Scientist: The target is a pili assembly chaperone from the Pseudomonas syringae group: MRMFSQWRAALSLTFFVSMTLATHANASVVMNGTRVIFPASANEKTLQFSNEGQPPYAVQIWLDKGDVNSTAATADAPIVANPPVFRINANSGQSVRLIKTANNLPTDRESLLNLNFLQVPALQAGADQANRLLITTVSRLKVFYRPDHLQGDPERLAEQLTFKREFKDGQHQVRVDNPTGYFAVIRDARLSQGDRTAPLAESVVLAPFSSLSWPIPTHAQWLSPASRVTVTLVNDYGADVTQQSPLGQ

The starting binder is a nanobody: EVQLAESGGGLVEPGGSLRLSCAASGRIDGAVLAGWGRQAPGKQRELVATIVGVVITFYVDSVKGRFTISRDNAKNTVYLQMNSLKPEDTAVYYCNALNKRKENDLRSSWGQGTQVTVSS

Predicted starting complex, target first:
């Protein structure tokens, strides 16, 4: 009993230190976390930003519905940031409220929105153009607007994807189906059999209730009924989840 | 492409004031930040002031308290008010805009410059 409580205390301290060290050291201003889950039932969600660099930064935040060319002036998501522009000193934090506005987003599936933040360092004596461009950046993070009671289970999303072999237009393909109401963020997918692998896809976002087809490389002539698909998804916490699934006929 | 046009340079005595203006011409897709740089004879161009949105400003120490950057988004114009001018402020002044193009691609645009000369 006493050894268990000491072990739990030590494990909790170690876990806390490890989570603190997981922040991005190669960006000066970072958001805590790599994506946002925004429950549709919530009116707001608070994000935490921190400046891990030495100069003060100005930060500007805007959200869009998928326009990769968006700016603060063209922001179109039904979520606004407050404050939308702020100064953040070295080794300081800033809380930002994401506030839901009126919208007609679907209630049977997730919607994918994007949070952008521009970080601009304070000017220093002797600064030149090359240094300013290197440390002025825009970061773009996924925001999943998530209704309640969606089809599927986000903690087991990789298991719920299905893969079927197709032959279409002279091409062998893998069809992936997402039968869930959740976005599947696929880091990569590979065809495998024993020690043999062949790439199928890389950096794919598969929408709710949708499918894609991926060409099978011509060098994968070892394809058989025993072949499998290994898919790696990014989960709600930003971690990789790898699943090996049968390739159906 | 954003094109920038500076105006308001000239000859002024030490202690005097000038107001530089920078107007965009052609299509503009919203600069995510604006600024002013200067290049003195024989020196590299340096940024002296930047503005993010309409409220967050940064200055180099040599101009802080004397120069003020401001932005009028309705007119798509950036200003630099220069007070208490010194001979050391003599330079060609360039307007700068940093535009977001594709996703995270930032593109810097500079004007042609306007001469500011501070001499007795």
């Amino acid at each position: 009993m006493r050894m268990f409580s000491q072990w739990r205390a030590a494990l909790s301290l170690t876990f806390f230190v490890s989570m603190t060290l997981a922040t991005h050291a190669n960006a000066s201003v970072v958001m805590n976390g790599t994506r946002v889950i925004f429950p549709a039932s919530a009116n707001e969600k608070t994000l935490q930003f921190s400046n891990e660099g030495q100069p003060p930064y100005a930060v500007q935040i805007w959200l869009d519905k998928g326009d990769v060319n968006s700016t603060a002036a063209t922001a179109d998501a039904p979520i606004v940031a407050n404050p939308p522009v702020f100064r953040i000193n070295a080794n300081s934090g800033q809380s930002v409220r994401l506030i839901k506005t009126a919208n007609n987003l679907p209630t049977d599936r997730e919607s994918l929105l994007n949070l952008n933040f521009l970080q601009v360092p304070a000017l220093q004596a002797g600064a030149d153009q090359a240094n300013r461009l290197l440390i002025t950046t825009v970061s773009r993070l996924k925001v999943f607007y998530r209704p309640d009671h969606l089809q599927g289970d986000p903690e087991r999303l990789a298991e719920q994807l299905t893969f079927k072999r197709e032959f279409k237009d002279g091409q062998h393909q893998v069809r992936v189906d997402n039968p869930t109401g959740y976005f599947a963020v696929i880091r990569d997918a590979r065809l495998s059999q024993g020690d043999r692998t062949a790439p199928l896809a890389e950096s794919v976002v598969l929408a709710p209730f949708s499918s894609l087809s991926w060409p099978i490389p011509t060098h994968a002539q070892w394809l058989s009924p025993a072949s499998r698909v290994t898919v790696t998804l990014v989960n709600d916490y930003g971690a990789d989840v790898t699943q090996q699934s049968p390739l159906g006929q | 492409e954003v094109q920038l046009a500076e105006s308001g340079g000239g000859l002024v005595e030490p202690g005097g004031s000038l107001r530089l203006s920078c107007a965009a011409s052609g299509r503009i897709d919203g600069a995510v930040l604006a600024g002013w740089g200067r290049q003195a004879p024989g020196k590299q161009r340096e940024l002296v002031a930047t503005i993010v949105g309409v409220v967050i400003t940064f200055y180099v120490d040599s101009v802080k308290g004397r120069f003020t950057i401001s932005r009028d988004n309705a007119k798509n114009t950036v200003y630099l008010q220069m007070n208490s001018l010194k001979p050391e402020d003599t330079a060609v002044y360039y307007c700068n805009a940093l535009n977001k193009r594709k996703e995270n691609d930032l593109r810097s645009s500079w004007g042609q410059g306007t001469q500011v000369t501070v001499s007795s």

How does it sit?

Colleague: All structures and binding effects here are computed, and none is experimentally tested. Numbering runs sequentially along each chain, without an antibody scheme.

The binder's CDR2 lies against target A58, F86, R87 and the stretch from V120 to L123, with framework residues L47 and V60 helping to surround target L123. In CDR1, V32 and L33 meet target L118 and V120. CDR3 covers target T136 to V138 and hydrogen bonds to the backbone of the target loop at V68 and S70.

Scientist: Is the G53S/R101N variant worth pursuing for binding?

Colleague: No, it's predicted to bind far worse. In CDR2, G53 only grazes target Q60, whereas serine rests against target V85. CDR3 position 101 just brushes target N69 with either side chain, and binder N104 loses its hydrogen bond to the backbone of target V138. Either substitution could be responsible.

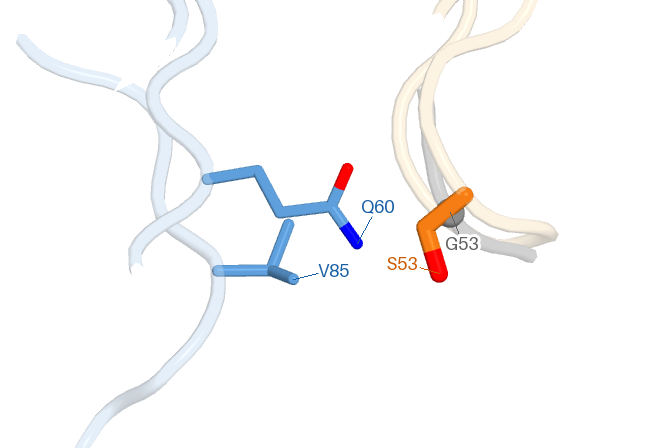
G53S beside target Q60 and V85, with the old side chain gray, the new one orange and target residues blue. In every panel, a dashed line is a polar contact in that particular model; the text goes by what most predictions agree on, which may be fewer bonds.

Scientist: Would G53R alone hurt how this binder sticks to the target?

Colleague: Yes, it's predicted to hurt badly. The variant has no reliable modeled position on the target. Glycine sits close to target Q60, so I infer there is too little room for a long, charged side chain.

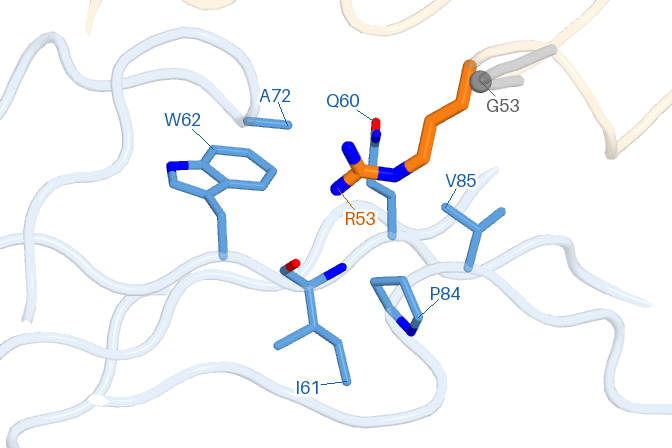
G53R superimposed on the starting pose, near target Q60, W62 and V85.

Scientist: I'm thinking about G53L/F58Y for the binder. Worth it?

Colleague: Probably not; binding is predicted to fall steeply. In CDR2, F58 lies against target Y57, A58, R87 and P121 to L123. Tyrosine adds a hydroxyl there and leucine adds bulk at 53, but the complex is too uncertain to show what either touches.

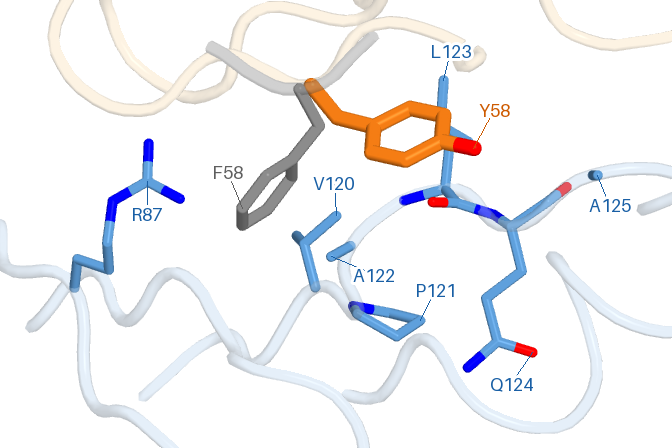
F58Y superimposed on the starting pose, with target R87 and V120 to A125.

Scientist: Is T57P/S108Y worth pursuing?

Colleague: No, much weaker binding is expected, with no dependable pose. Binder T57 makes a backbone hydrogen bond to target R87, while S108 in CDR3 scarcely reaches target L133. Proline lacks an amide hydrogen and restricts the backbone, so it may disrupt that bond, though the large tyrosine could also contribute.

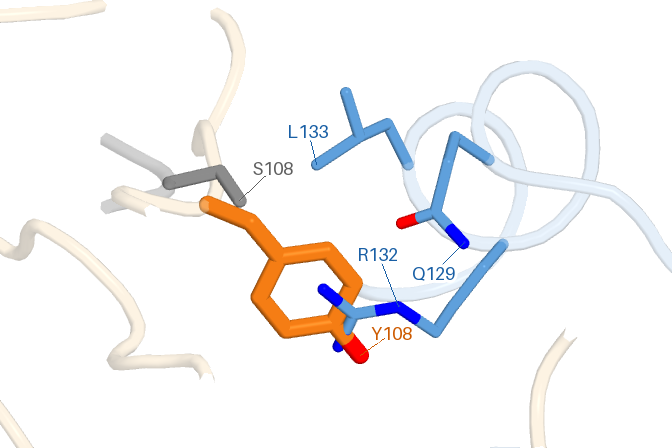
S108Y overlaid on the starting pose, near target Q129, R132 and L133.

Scientist: Would V52N/K100W hurt binding?

Colleague: Yes, a large loss is predicted, and the binder's placement becomes uncertain. Binder V52 sits on target A58 and V120, a nonpolar patch that probably suits asparagine poorly. Binder K100 lies along target W62 and V138 and hydrogen bonds to the target backbone at V68 and S70. A rigid tryptophan is unlikely to do both jobs.

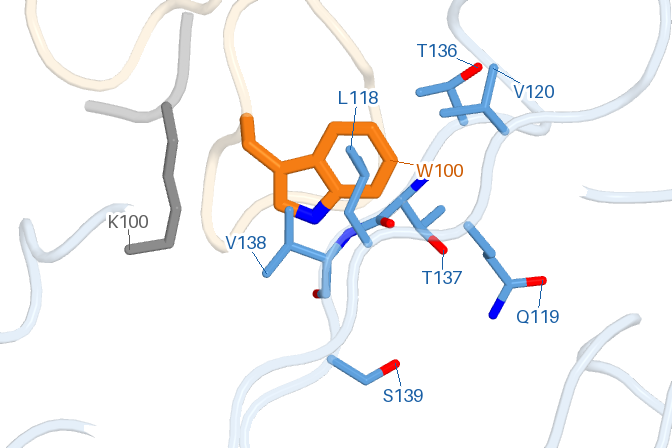
K100W overlaid on the starting pose, with target L118 to V120 and T136 to S139.

Scientist: What about V32I/G53L? Worth it?

Colleague: Probably not; binding is predicted to fall. Binder residue 32 moves from target L118 to V120, and the new leucine reaches target A58, V59, Q60 and V85. But the pose shifts: binder L33 loses target V120, binder V60 loses target L123, and binder F58 trades target P121 for P56. The new contacts seem to come at the expense of existing ones.

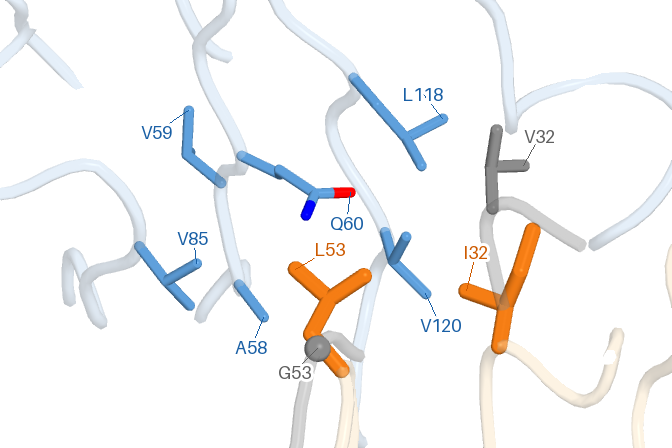
V32I/G53L with target A58, V59, Q60, V85, L118 and V120.

Scientist: Is the G30S/F58D variant worth pursuing?

Colleague: Yes, it's predicted to bind better, and it becomes the parent sequence. Aspartate gives up the ring's contacts with target Y57, A58, R87 and P121, but stays against target A122 and L123 and hydrogen bonds to the latter's backbone. Binder I56 also loses target R87. A carboxylate suits an exposed backbone amide, which may explain the gain. Binder residue 30 only skims target T71 either way, though its contribution isn't isolated.

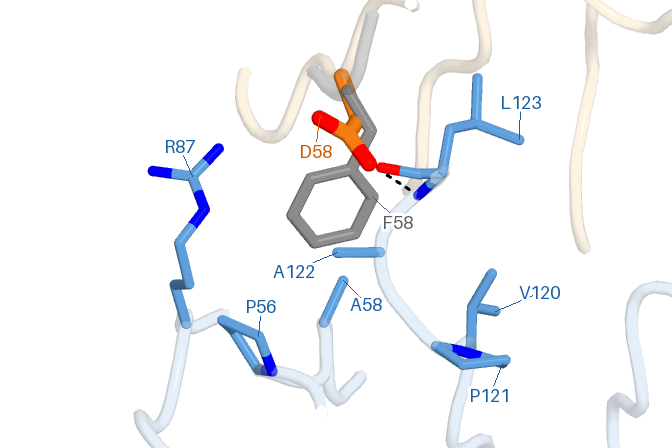
F58D with target A58, R87 and V120 to L123.

Scientist: Would S30W/R101N hurt how that parent sticks?

Colleague: Yes, it's predicted to hurt a lot. Tryptophan loses serine's faint contact with target T71 and finds no lasting partner, while binder residue 101 stays at the fringe of target N69. Binder D29 gains contact with target T71, but binder K100 comes away from target W62 and V138. That lost packing may be the main cost.

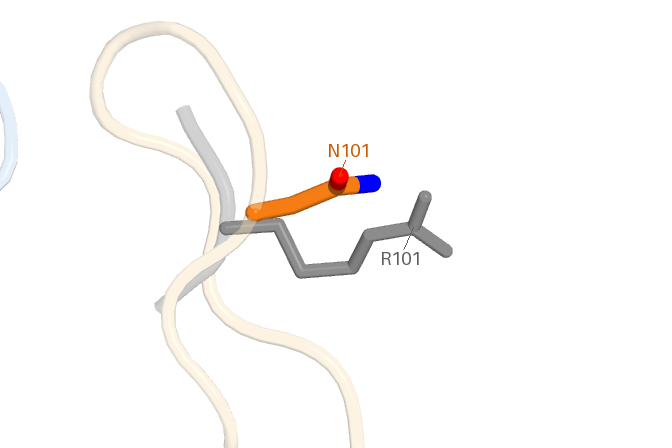
R101N, with no target residue near enough to draw.

Scientist: I'm thinking about A34D. Worth it?

Colleague: Probably, yes. A gain in binding is predicted, so it joins the parent sequence. Neither alanine nor aspartate at this CDR1 position keeps any contact with the target. Nearby, binder D29 gains a backbone hydrogen bond to target T71 and exchanges target A73 for T74, and binder V32 also reaches target T71. I infer an indirect effect on how CDR1 sits.

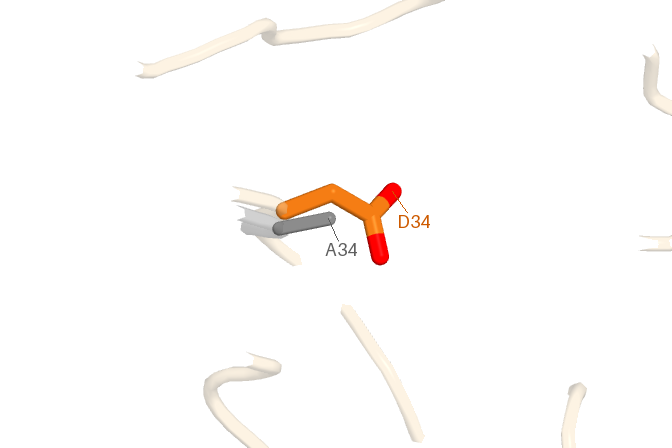
A34D, with no target residue near enough to draw.

Scientist: Is G53I worth pursuing on this background?

Colleague: No, it's predicted to bind far worse, and no trustworthy pose emerges. The parent's glycine lightly touches target Q60 and V85. Since every replacement so far accompanies a loss, even small serine, the position may need glycine's size or its backbone freedom.

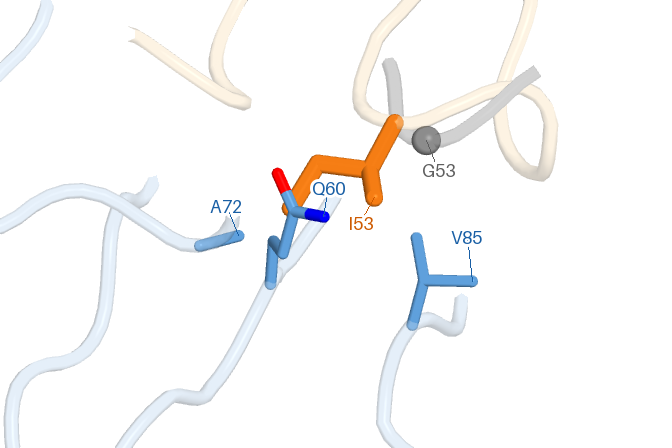
G53I superimposed on the parent's pose, near target Q60, A72 and V85.

Scientist: Would V52L/K102G hurt binding?

Colleague: No, it's predicted to help, actually, and both enter the parent sequence. Leucine keeps valine's contacts with target A58 and Q60, leaves target V120, and reaches target V59 and V85. In CDR3, K102 hardly meets target N69, whereas glycine makes a backbone hydrogen bond to it. Binder I56 and L98 lose their packing against target A58 and T136, respectively. Longer nonpolar reach, a more flexible loop, or both could explain the gain.

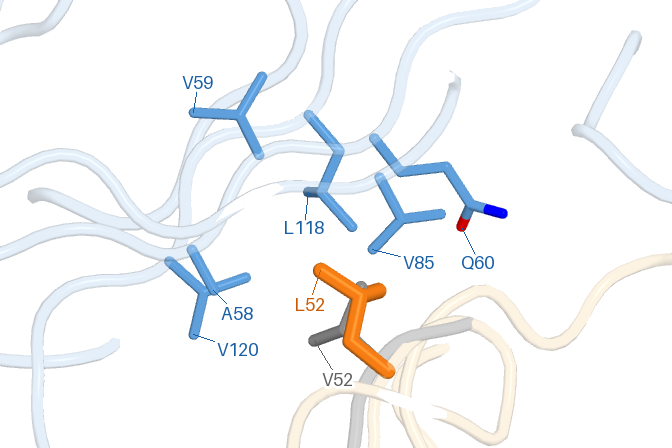
V52L with target A58, V59, Q60, V85 and V120.

Scientist: How about Y59D? Worth it?

Colleague: Probably not; predicted binding drops sharply, and the complex is poorly defined. Binder Y59 in CDR2 only grazes target L123, so its contacts don't explain this. The ring may support the nanobody's own structure.

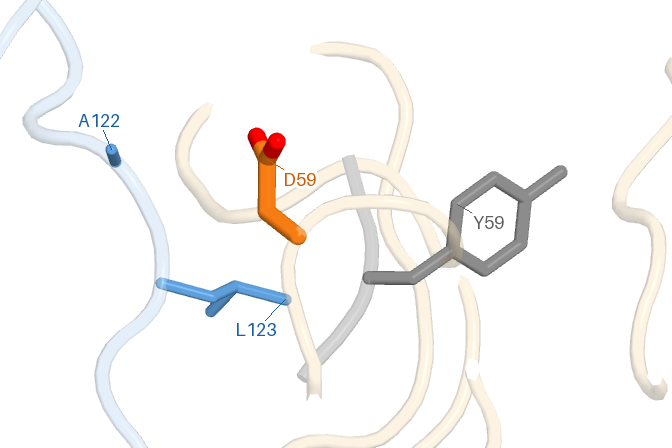
Y59D overlaid on the parent's pose, near target A122 and L123.

Scientist: Is the L98Y/E103K variant worth pursuing?

Colleague: No, it's expected to bind much worse. In CDR3, E103 forms a backbone-to-backbone hydrogen bond with target V68 and lies against target V68 and R140. Lysine keeps only a faint touch on that valine, perhaps because the arginine repels it. Binder residue 98 stays marginal, moving from target L133 and T136 to R132 and L134. Binder N104 and L106 also lose target V138 and T137, respectively. The two substitutions' effects can't be separated.

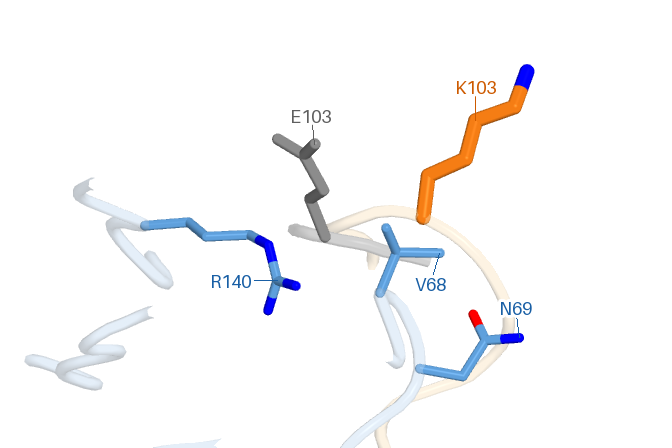
E103K with target V68, N69 and R140.

Scientist: Would L33M hurt how the binder sticks?

Colleague: No, likely no real effect, according to the prediction. Both nonpolar side chains rest on target V120. Binder E103 loses its backbone hydrogen bond with target V68, without an evident net cost. The parent sequence keeps leucine.

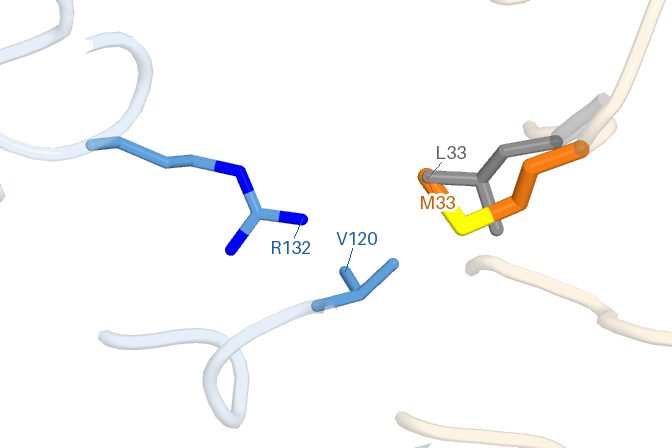
L33M with target V120 and R132.

Scientist: Which design comes out best overall?

Colleague: The one carrying G30S/A34D/V52L/F58D/K102G, which has a confidently modeled interface and is predicted to bind far better than the start: EVQLAESGGGLVEPGGSLRLSCAASGRIDSAVLDGWGRQAPGKQRELVATILGVVITDYVDSVKGRFTISRDNAKNTVYLQMNSLKPEDTAVYYCNALNKRGENDLRSSWGQGTQVTVSS

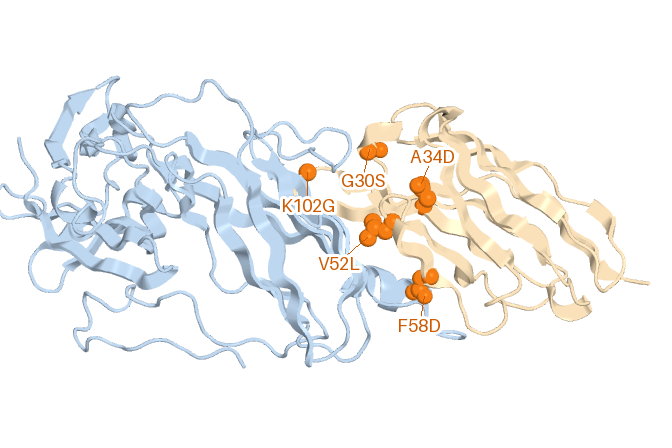
The whole final complex, with the target pale blue, the binder pale orange and side chains that differ from the start as orange spheres.

Scientist: So what does this target want from a binder?

Colleague: The predictions favor nonpolar side chains against its strands: binder L52, V55 and I56 around target V85, binder V32 on target L118, leucine or methionine at binder 33 on target V120, and binder L106 along target T136 to V138.

At its loops, they favor hydrogen bonds involving backbone. Binder D58 bonds to target L123, which binder L47, T50 and V60 surround. Binder D29 bonds to target T71, apparently helped by aspartate at binder 34. In CDR3, a long lysine at 100, glycine at 102 and glutamate at 103 engage target V68 to S70, with the glutamate also beside target R140.

They argue against replacing binder G53 or putting aspartate at 59. Proline at 57, asparagine at 52 or 101, tryptophan at 30 or 100, and lysine at 103 also look risky, though that evidence comes only from paired substitutions.